# Nanobody design against a Caulobacteraceae TfoX/Sxy family protein

Target, a TfoX/Sxy family protein from Caulobacteraceae: MAVSEDFLTSVQELLAFVPELRARRMFGGASLYSGDVIFALLVDDVLYLKSDEKNAPEFEAAGLEPFIFVNKAGDEAPMPYRRAPDSVWDDEEEARRWAALGLDAALRARAKKSR

Starting nanobody, numbered sequentially rather than by an antibody scheme: QVQLVESGGGLVQVGGSLRLSCVVSGSVSDIYDVGWYRQAPGKRREMVADITGLILTNYAGSVKGRFTISRDNAKKTSYLQMNNVKPEDTGVYYCRLYYGKKYWGQGTQVTVSS

Predicted starting complex, target first:
Amino acid sequence: MAVSEDFLTSVQELLAFVPELRARRMFGGASLYSGDVIFALLVDDVLYLKSDEKNAPEFEAAGLEPFIFVNKAGDEAPMPYRRAPDSVWDDEEEARRWAALGLDAALRARAKKSR
Amino acid sequence: QVQLVESGGGLVQVGGSLRLSCVVSGSVSDIYDVGWYRQAPGKRREMVADITGLILTNYAGSVKGRFTISRDNAKKTSYLQMNNVKPEDTGVYYCRLYYGKKYWGQGTQVTVSS
């Protein structure tokens, strides 16, 4: 469970339009931030975007699976991140739209915490 | 049924300013994916500026630093502030909304005179 340098570079180029885009390597992958707001995960060379109640229907309609964390005991825990569709790699408008779904969920989550 | 109505066009002198408005009506809860396009006579319609989601903005290189897109989601209204206008900015300006599919307004004419 790792992310290659080539994939990390490709995603940073793909999402260069995100304000203050930053990548942070972590055990098993990398995380992406806009400034100090985490909005995406890279695990096993797959891009996952932050999801929540509001954006989940769009991911579900596209058949995009959640990221599932599996602990030592084999218990599965779905994380609030969902796979980005392959179309983001071929269509700049799609890349912006799907990235915005993840960014918006991340911004909503931060807004809830600051209350 | 979604309807977009642009306003605010007109005659403006080179170097001047103009503010366009786009009011969205119908069965929409938000205008998070809204943009402005323009078409000069004999040319293709081109993107001028758009907003995607809460924070992502995009500008055509020819208007960057001079134009500003904004929106008021509560009023279902988008604005295009046009500053330091040039003759090349002359054209019909169209509002576009993505809400499940793309919707277009009928356009408002902007004419830049010297």

Every structure and every effect on binding described here is computed, not measured.

1. With binder asparagine 58 to aspartate in CDR2 and tyrosine 99 to aspartate in CDR3, predicted binding goes down relative to the starting design, which remains the reference (the best design so far). Asp58 replaces a hydrogen bond to target Arg96 with a salt bridge, but binder Thr52 loses its contact with that arginine. Position 99 has no stable partner in either form. A new charge pair does not guarantee a better interface.

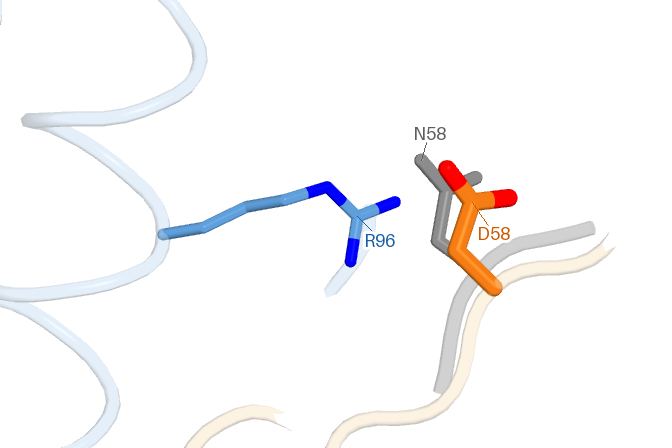
Asparagine 58 to aspartate beside target Arg96, with the old side chain in gray, the new one in orange and the target in blue. The close-ups each come from a single predicted structure, whose polar contacts are dashed; the text follows the consensus of the predictions, so the two can differ.

2. Swapping leucine 54 to lysine in CDR2 and tyrosine 98 to leucine in CDR3 gives what is predicted to be a worse binder. Lys54 keeps the backbone hydrogen bond to target Asp104 and still lies against Asp104 and Leu107. Leu98, however, gives up the tyrosine's contact with target Arg97. Binder Lys102 also loses its salt bridge to target Glu93, and CDR2 loses packing against target Arg96 and Pro19. The missing aromatic ring is a plausible cause, though neither swap is tested alone.

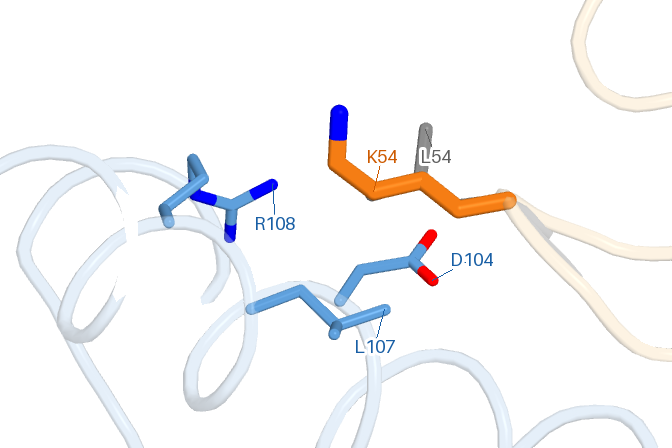
Leucine 54 to lysine, with target Asp104, Leu107 and Arg108.

3. Consider glycine 53 to arginine in CDR2 with tyrosine 98 to aspartate, which greatly worsens predicted binding. The candidate cannot be placed reliably on the target, so its contacts are unknown. In the reference, Gly53 just brushes target Ala100 and Asp104, and there may be no room for an arginine. Aspartate also removes the ring that rests on target Arg97.

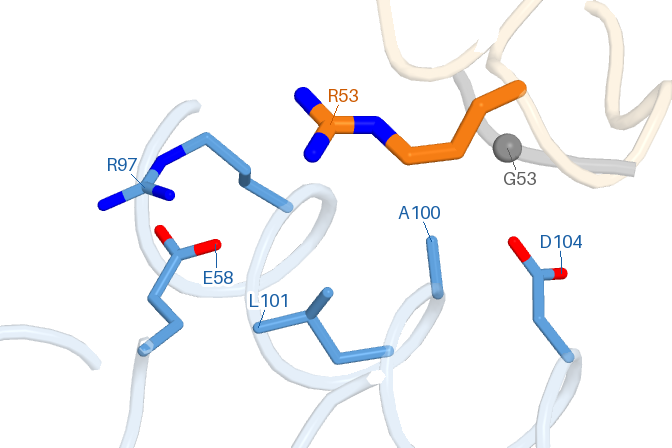
Glycine 53 to arginine, laid onto the reference pose near target Arg97, Ala100, Leu101 and Asp104.

4. The binder bearing serine 29 to isoleucine and isoleucine 31 to leucine, both in CDR1, is expected to engage the target less tightly than the reference does. Neither position holds a lasting contact before or after the swaps. Nearby, binder Tyr32 gains a hydrogen bond and packing with target Asp104, so the contacts do not explain the decline.

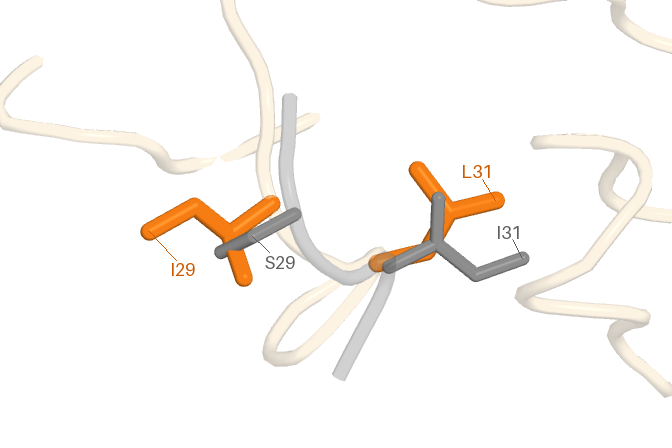
Serine 29 to isoleucine and isoleucine 31 to leucine, with no target residue near enough to draw.

5. For isoleucine 55 to phenylalanine in CDR2 and tyrosine 98 to phenylalanine, computed affinity is sharply down. In the reference, Ile55 rests on target Leu107 and Tyr98 on target Arg97, whereas the candidate has no trustworthy binding geometry. Both swaps look mild, but one puts a broad ring in place of a branched chain and the other removes a hydroxyl. Either could be responsible.

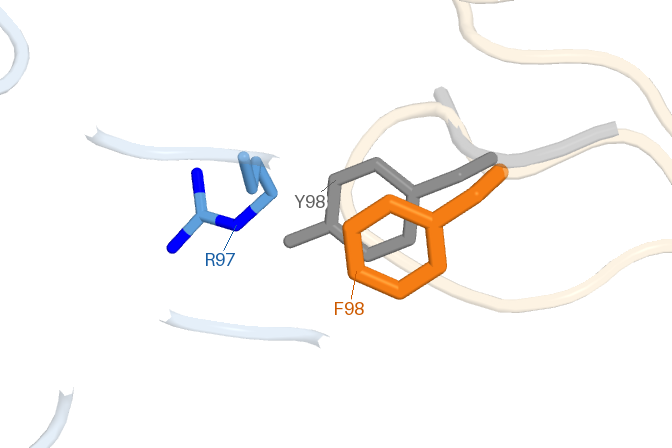
Tyrosine 98 to phenylalanine, laid onto the reference pose beside target Arg97.

6. In silico, the affinity of the candidate with tyrosine 32 to phenylalanine in CDR1 and leucine 56 to threonine in CDR2 declines steeply. Its placement on the target is uncertain. In the reference, Tyr32 has no consistent partner, while Leu56 sits in a hydrophobic patch formed by target Phe17, Pro19, Ala100 and Leu103. The shorter, more polar threonine probably fills that patch poorly, making it the likelier cause.

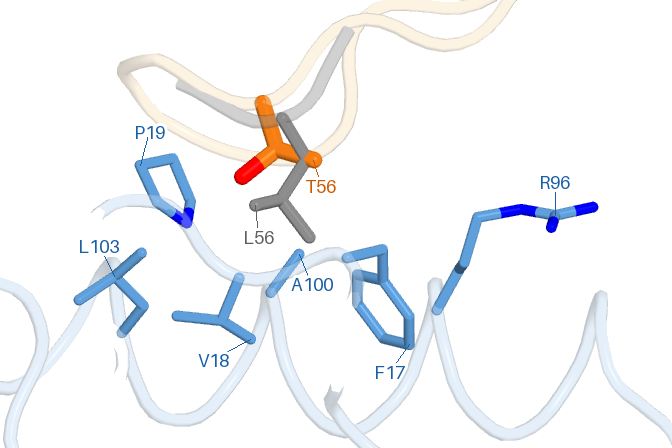
Leucine 56 to threonine among target Phe17, Val18, Pro19, Arg96, Ala100 and Leu103.

7. With aspartate 33 to leucine in CDR1 and tyrosine 99 to aspartate, predicted binding goes up. Asp33 has no stable contact, but Leu33 lies against target Glu93, and Asp99 now grazes target Arg97. Removing a negative charge near Glu93 may let CDR1 settle closer: binder Ser29 gains a hydrogen bond to target Glu58, and binder Ile31 meets target Arg97 and Leu101. In exchange, binder Thr52 parts from target Arg96 and binder Lys102 from target Glu93. Both swaps are carried forward in the new reference.

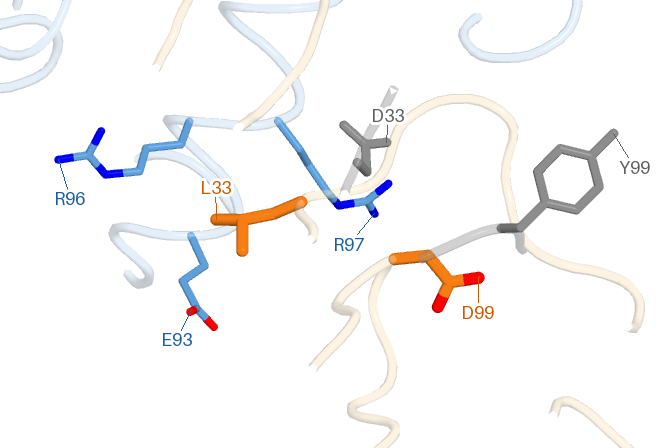
Aspartate 33 to leucine and tyrosine 99 to aspartate, with target Glu93, Arg96 and Arg97.

8. Swapping isoleucine 31 to proline and leucine 33 to phenylalanine is predicted to make a far worse binder. Pro31 touches target Ala100 and Leu101 but lacks the isoleucine's packing and backbone hydrogen bond with target Arg97. Phe33, despite its size, only skims target Glu93. Binder Ser29 also lets go of target Glu58, and binder Leu56 of target Pro19. A constrained backbone and a bulkier side chain may together distort CDR1.

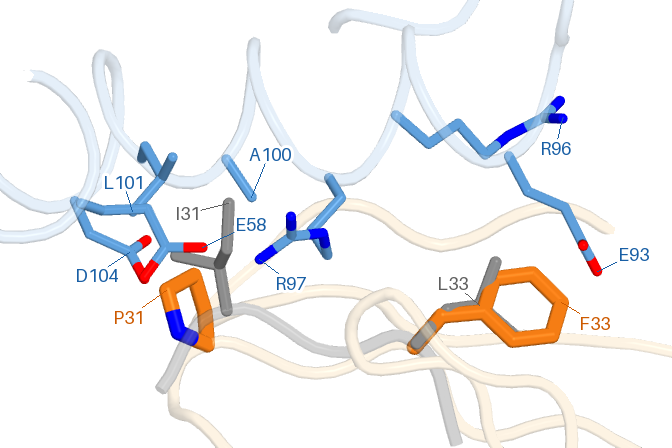
Isoleucine 31 to proline and leucine 33 to phenylalanine, with target residues including Glu93, Arg97, Ala100 and Leu101.

9. Consider threonine 52 to valine in CDR2 with aspartate 99 back to tyrosine, which worsens modelled binding. Position 52 keeps target Ala100 but shifts from Arg97 to Arg96, and position 99 loses its faint contact with target Arg97. CDR1 rearranges too. Binder Tyr32 gains contacts with target Arg97 and Ala100, while binder Ser29 loses its hydrogen bond and Ile31 its packing. The trade appears unfavorable, but it cannot be assigned to one swap.

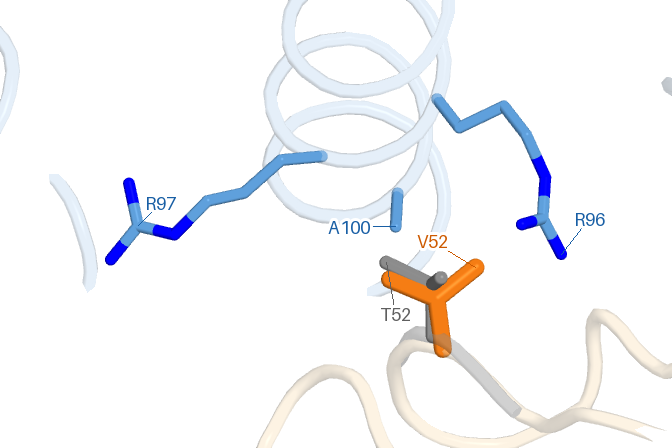
Threonine 52 to valine, with target Arg96, Arg97 and Ala100.

10. The binder bearing serine 29 to glutamate and leucine 56 to glutamate is expected to hold the target far less tightly than the reference does. Glu29 puts a negative charge beside target Glu58, where serine makes a hydrogen bond. Glu56 withdraws from the hydrophobic patch, keeping only a light touch on target Phe17 and Pro19. Other losses include the backbone hydrogen bond from binder Leu54 to target Asp104. Charge repulsion and the cost of burying a carboxylate probably both contribute.

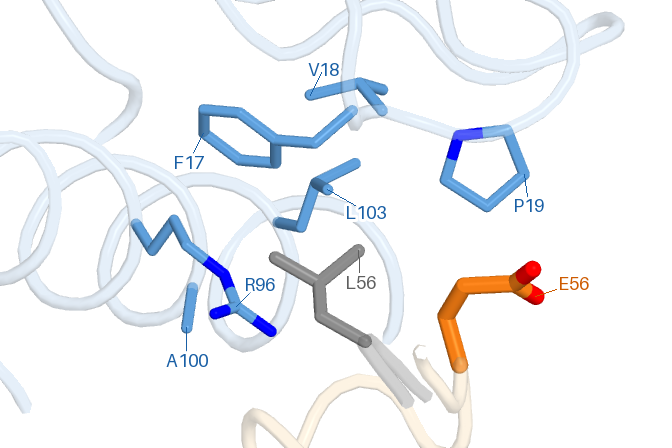
Leucine 56 to glutamate among target Phe17, Val18, Pro19, Arg96, Ala100 and Leu103.

11. For tyrosine 32 to leucine and threonine 52 to alanine, computed affinity is up. Where Tyr32 has no settled contact, Leu32 nestles against Arg97, Ala100 and Leu101 on the target helix, taking over surface from binder Ile31. Position 52 moves from target Arg97 and Ala100 to Arg96, and binder Leu56 gains a backbone hydrogen bond to that same Arg96. The smaller side chains may let both loops fit the helix more closely. This candidate becomes the reference.

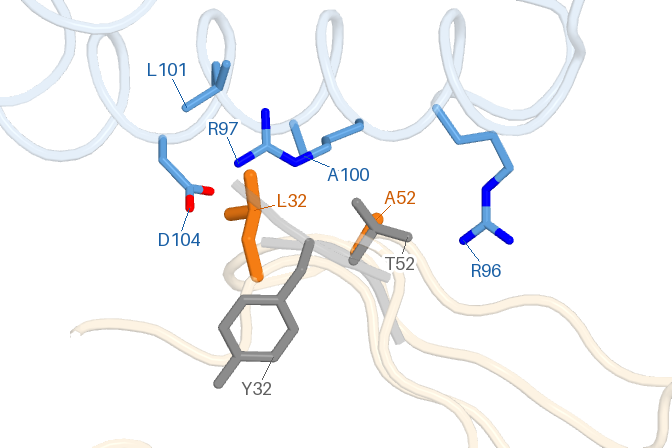
Tyrosine 32 to leucine and threonine 52 to alanine, with target Arg96, Arg97, Ala100, Leu101 and Asp104.

12. In silico, the affinity of the candidate with aspartate 50 to glutamate in CDR2 and glycine 100 to aspartate in CDR3 falls far below that of the reference. No dependable pose emerges. In the reference, Asp50 forms a salt bridge with target Arg96, and Gly100 lies just within reach of target Glu94 and Arg97. The longer glutamate may spoil the bridge's geometry, or Asp100 may strain the loop and repel target Glu94.

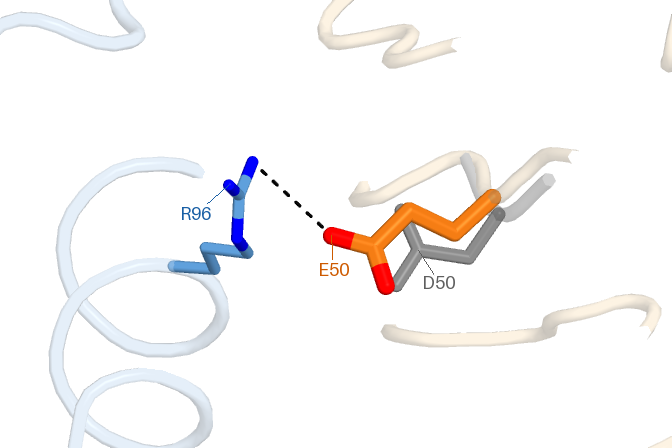
Aspartate 50 to glutamate beside target Arg96.

13. With asparagine 58 to aspartate and, in CDR3, lysine 101 to glutamate, predicted binding stays about the same. Position 58 now only brushes target Arg96, whether as amide or acid, and binder position 101 has no regular partner with either charge. Both seem peripheral in this design, which may be why the charge changes are tolerated. Neither swap is kept.

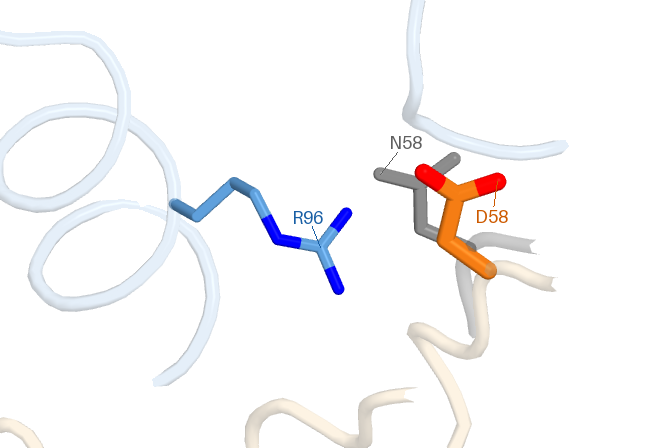
Asparagine 58 to aspartate beside target Arg96.

14. Swapping leucine 32 back to tyrosine and isoleucine 51 to glutamate in CDR2 is predicted to give a worse binder. Tyr32 fails to keep the leucine's contacts with target Arg97, Ala100 and Leu101, and binder Leu56 slips off target Pro19. Glu51 makes marginal contact with target Arg96, where isoleucine has no steady one. The result fits a preference for leucine at 32, although a charge at 51 could also disturb the base of CDR2.

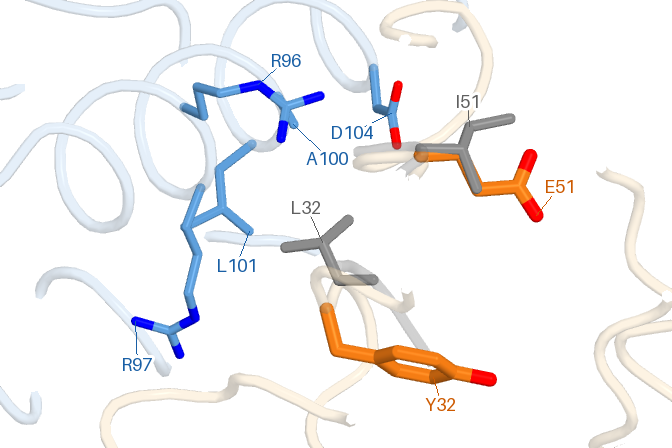
Leucine 32 to tyrosine and isoleucine 51 to glutamate, with target Arg96, Arg97, Ala100, Leu101 and Asp104.

15. Consider leucine 54 to histidine with tyrosine 98 to arginine, which weakens modelled binding. His54 adds a hydrogen bond to target Asp104 but loses target Leu107. Tyr98 in the reference lies across target Glu93, Glu94 and Arg97 and hydrogen bonds to Glu94. Arg98 instead forms salt bridges with target Asp91, Glu93 and Glu94, retaining packing only on Glu94. Binder Ile55 also leaves target Leu103, and binder Asp50 ends up near the like charge of target Glu93. The new polar contacts apparently do not repay these costs.

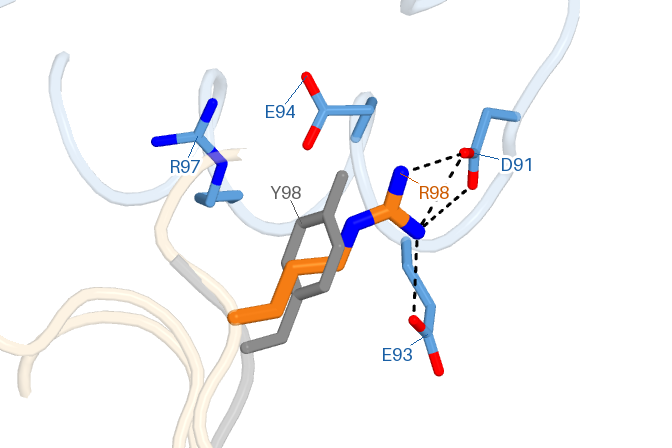
Tyrosine 98 to arginine, with target Asp91, Glu93, Glu94 and Arg97.

16. The binder bearing leucine 54 to methionine and isoleucine 55 to proline is predicted to engage the target much less tightly than the reference does. Met54 keeps the backbone hydrogen bond to target Asp104 but not the leucine's packing against Asp104 and Leu107. Pro55 touches target Leu103 and Leu107, as isoleucine does. The contact changes are modest for so large a drop, so proline may also be straining CDR2.

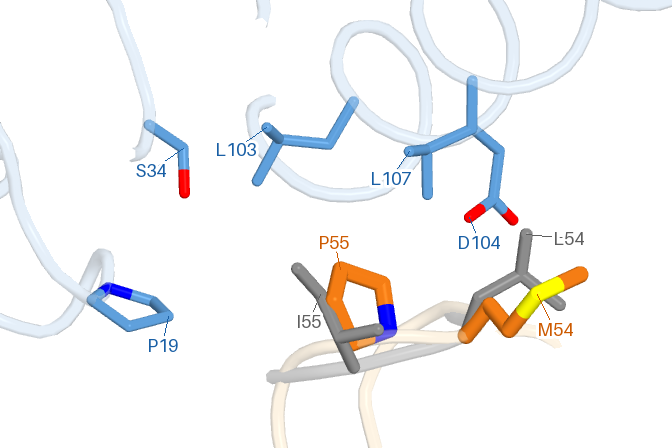
Isoleucine 55 to proline and leucine 54 to methionine, with target Pro19, Ser34, Leu103, Asp104 and Leu107.

17. For isoleucine 31 to leucine in CDR1 and threonine 57 to isoleucine in CDR2, computed affinity is up. Position 31 has no persistent contact before or after, and position 57 only grazes target Arg96 in both forms, so the contacts leave the gain unexplained. Leu31 also appears in candidate 4, which fares worse, suggesting that the accompanying swap or the surrounding sequence matters. Both swaps are kept.

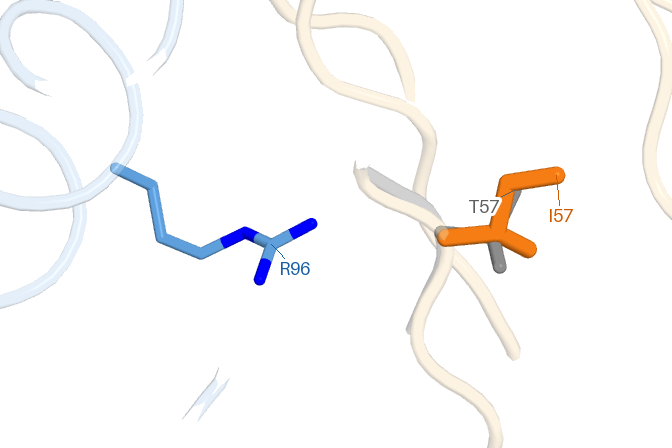
Threonine 57 to isoleucine beside target Arg96.

Candidate 17 is the best design overall, with the sequence: QVQLVESGGGLVQVGGSLRLSCVVSGSVSDLLLVGWYRQAPGKRREMVADIAGLILINYAGSVKGRFTISRDNAKKTSYLQMNNVKPEDTGVYYCRLYDGKKYWGQGTQVTVSS

It differs from the start by Leu31, Leu32, Leu33, Ala52, Ile57 and Asp99. Its predicted binding is far better than the starting design's, and its interface is modelled with confidence. The swaps enter in pairs, so their individual contributions are unknown.

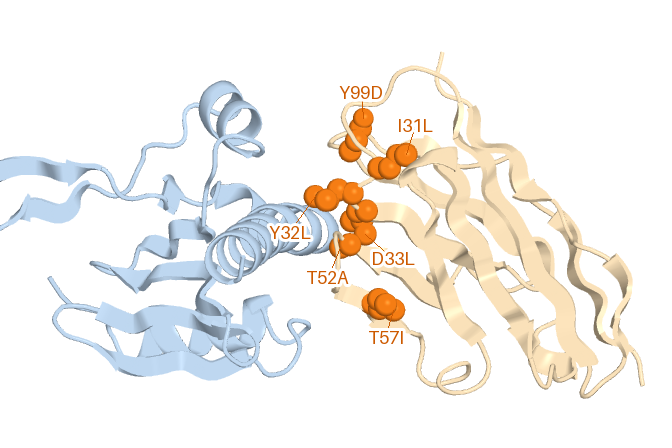
The whole final complex, with the target in pale blue, the binder in pale orange and the side chains that differ from the start as orange spheres.

Against this target, the predictions favor aliphatic side chains along the helix that runs from Glu93 to Leu107. Binder Leu56 fills the patch formed by target Phe17, Val18, Pro19, Ala99, Ala100 and Leu103, while binder Leu54 and Ile55 together cover target Leu103, Asp104 and Leu107. Backbone hydrogen bonds tie this stretch of CDR2 to target Asp104 and Arg96. In CDR1, leucine is favored at 32, against target Arg97, Ala100 and Leu101, and at 33, against target Glu93.

Around that core, the predictions favor keeping tyrosine at binder position 98, with its ring for packing and its hydrogen bond to target Glu94. Every candidate that replaces it fares worse, though always with a second swap. Complementary charges complete the modelled interface: binder Asp50 pairs with target Arg96, binder Arg96 with target Glu93, and binder Asp30 with target Arg97, although Asp30 also sits near target Glu58.

The predictions argue against polar or charged residues at binder position 56, proline at 31 or 55, an acid at 29 or 33, a longer acid at 50, and charged replacements for the glycines at 53 and 100. They also disfavor giving up close packing in exchange for extra salt bridges or hydrogen bonds.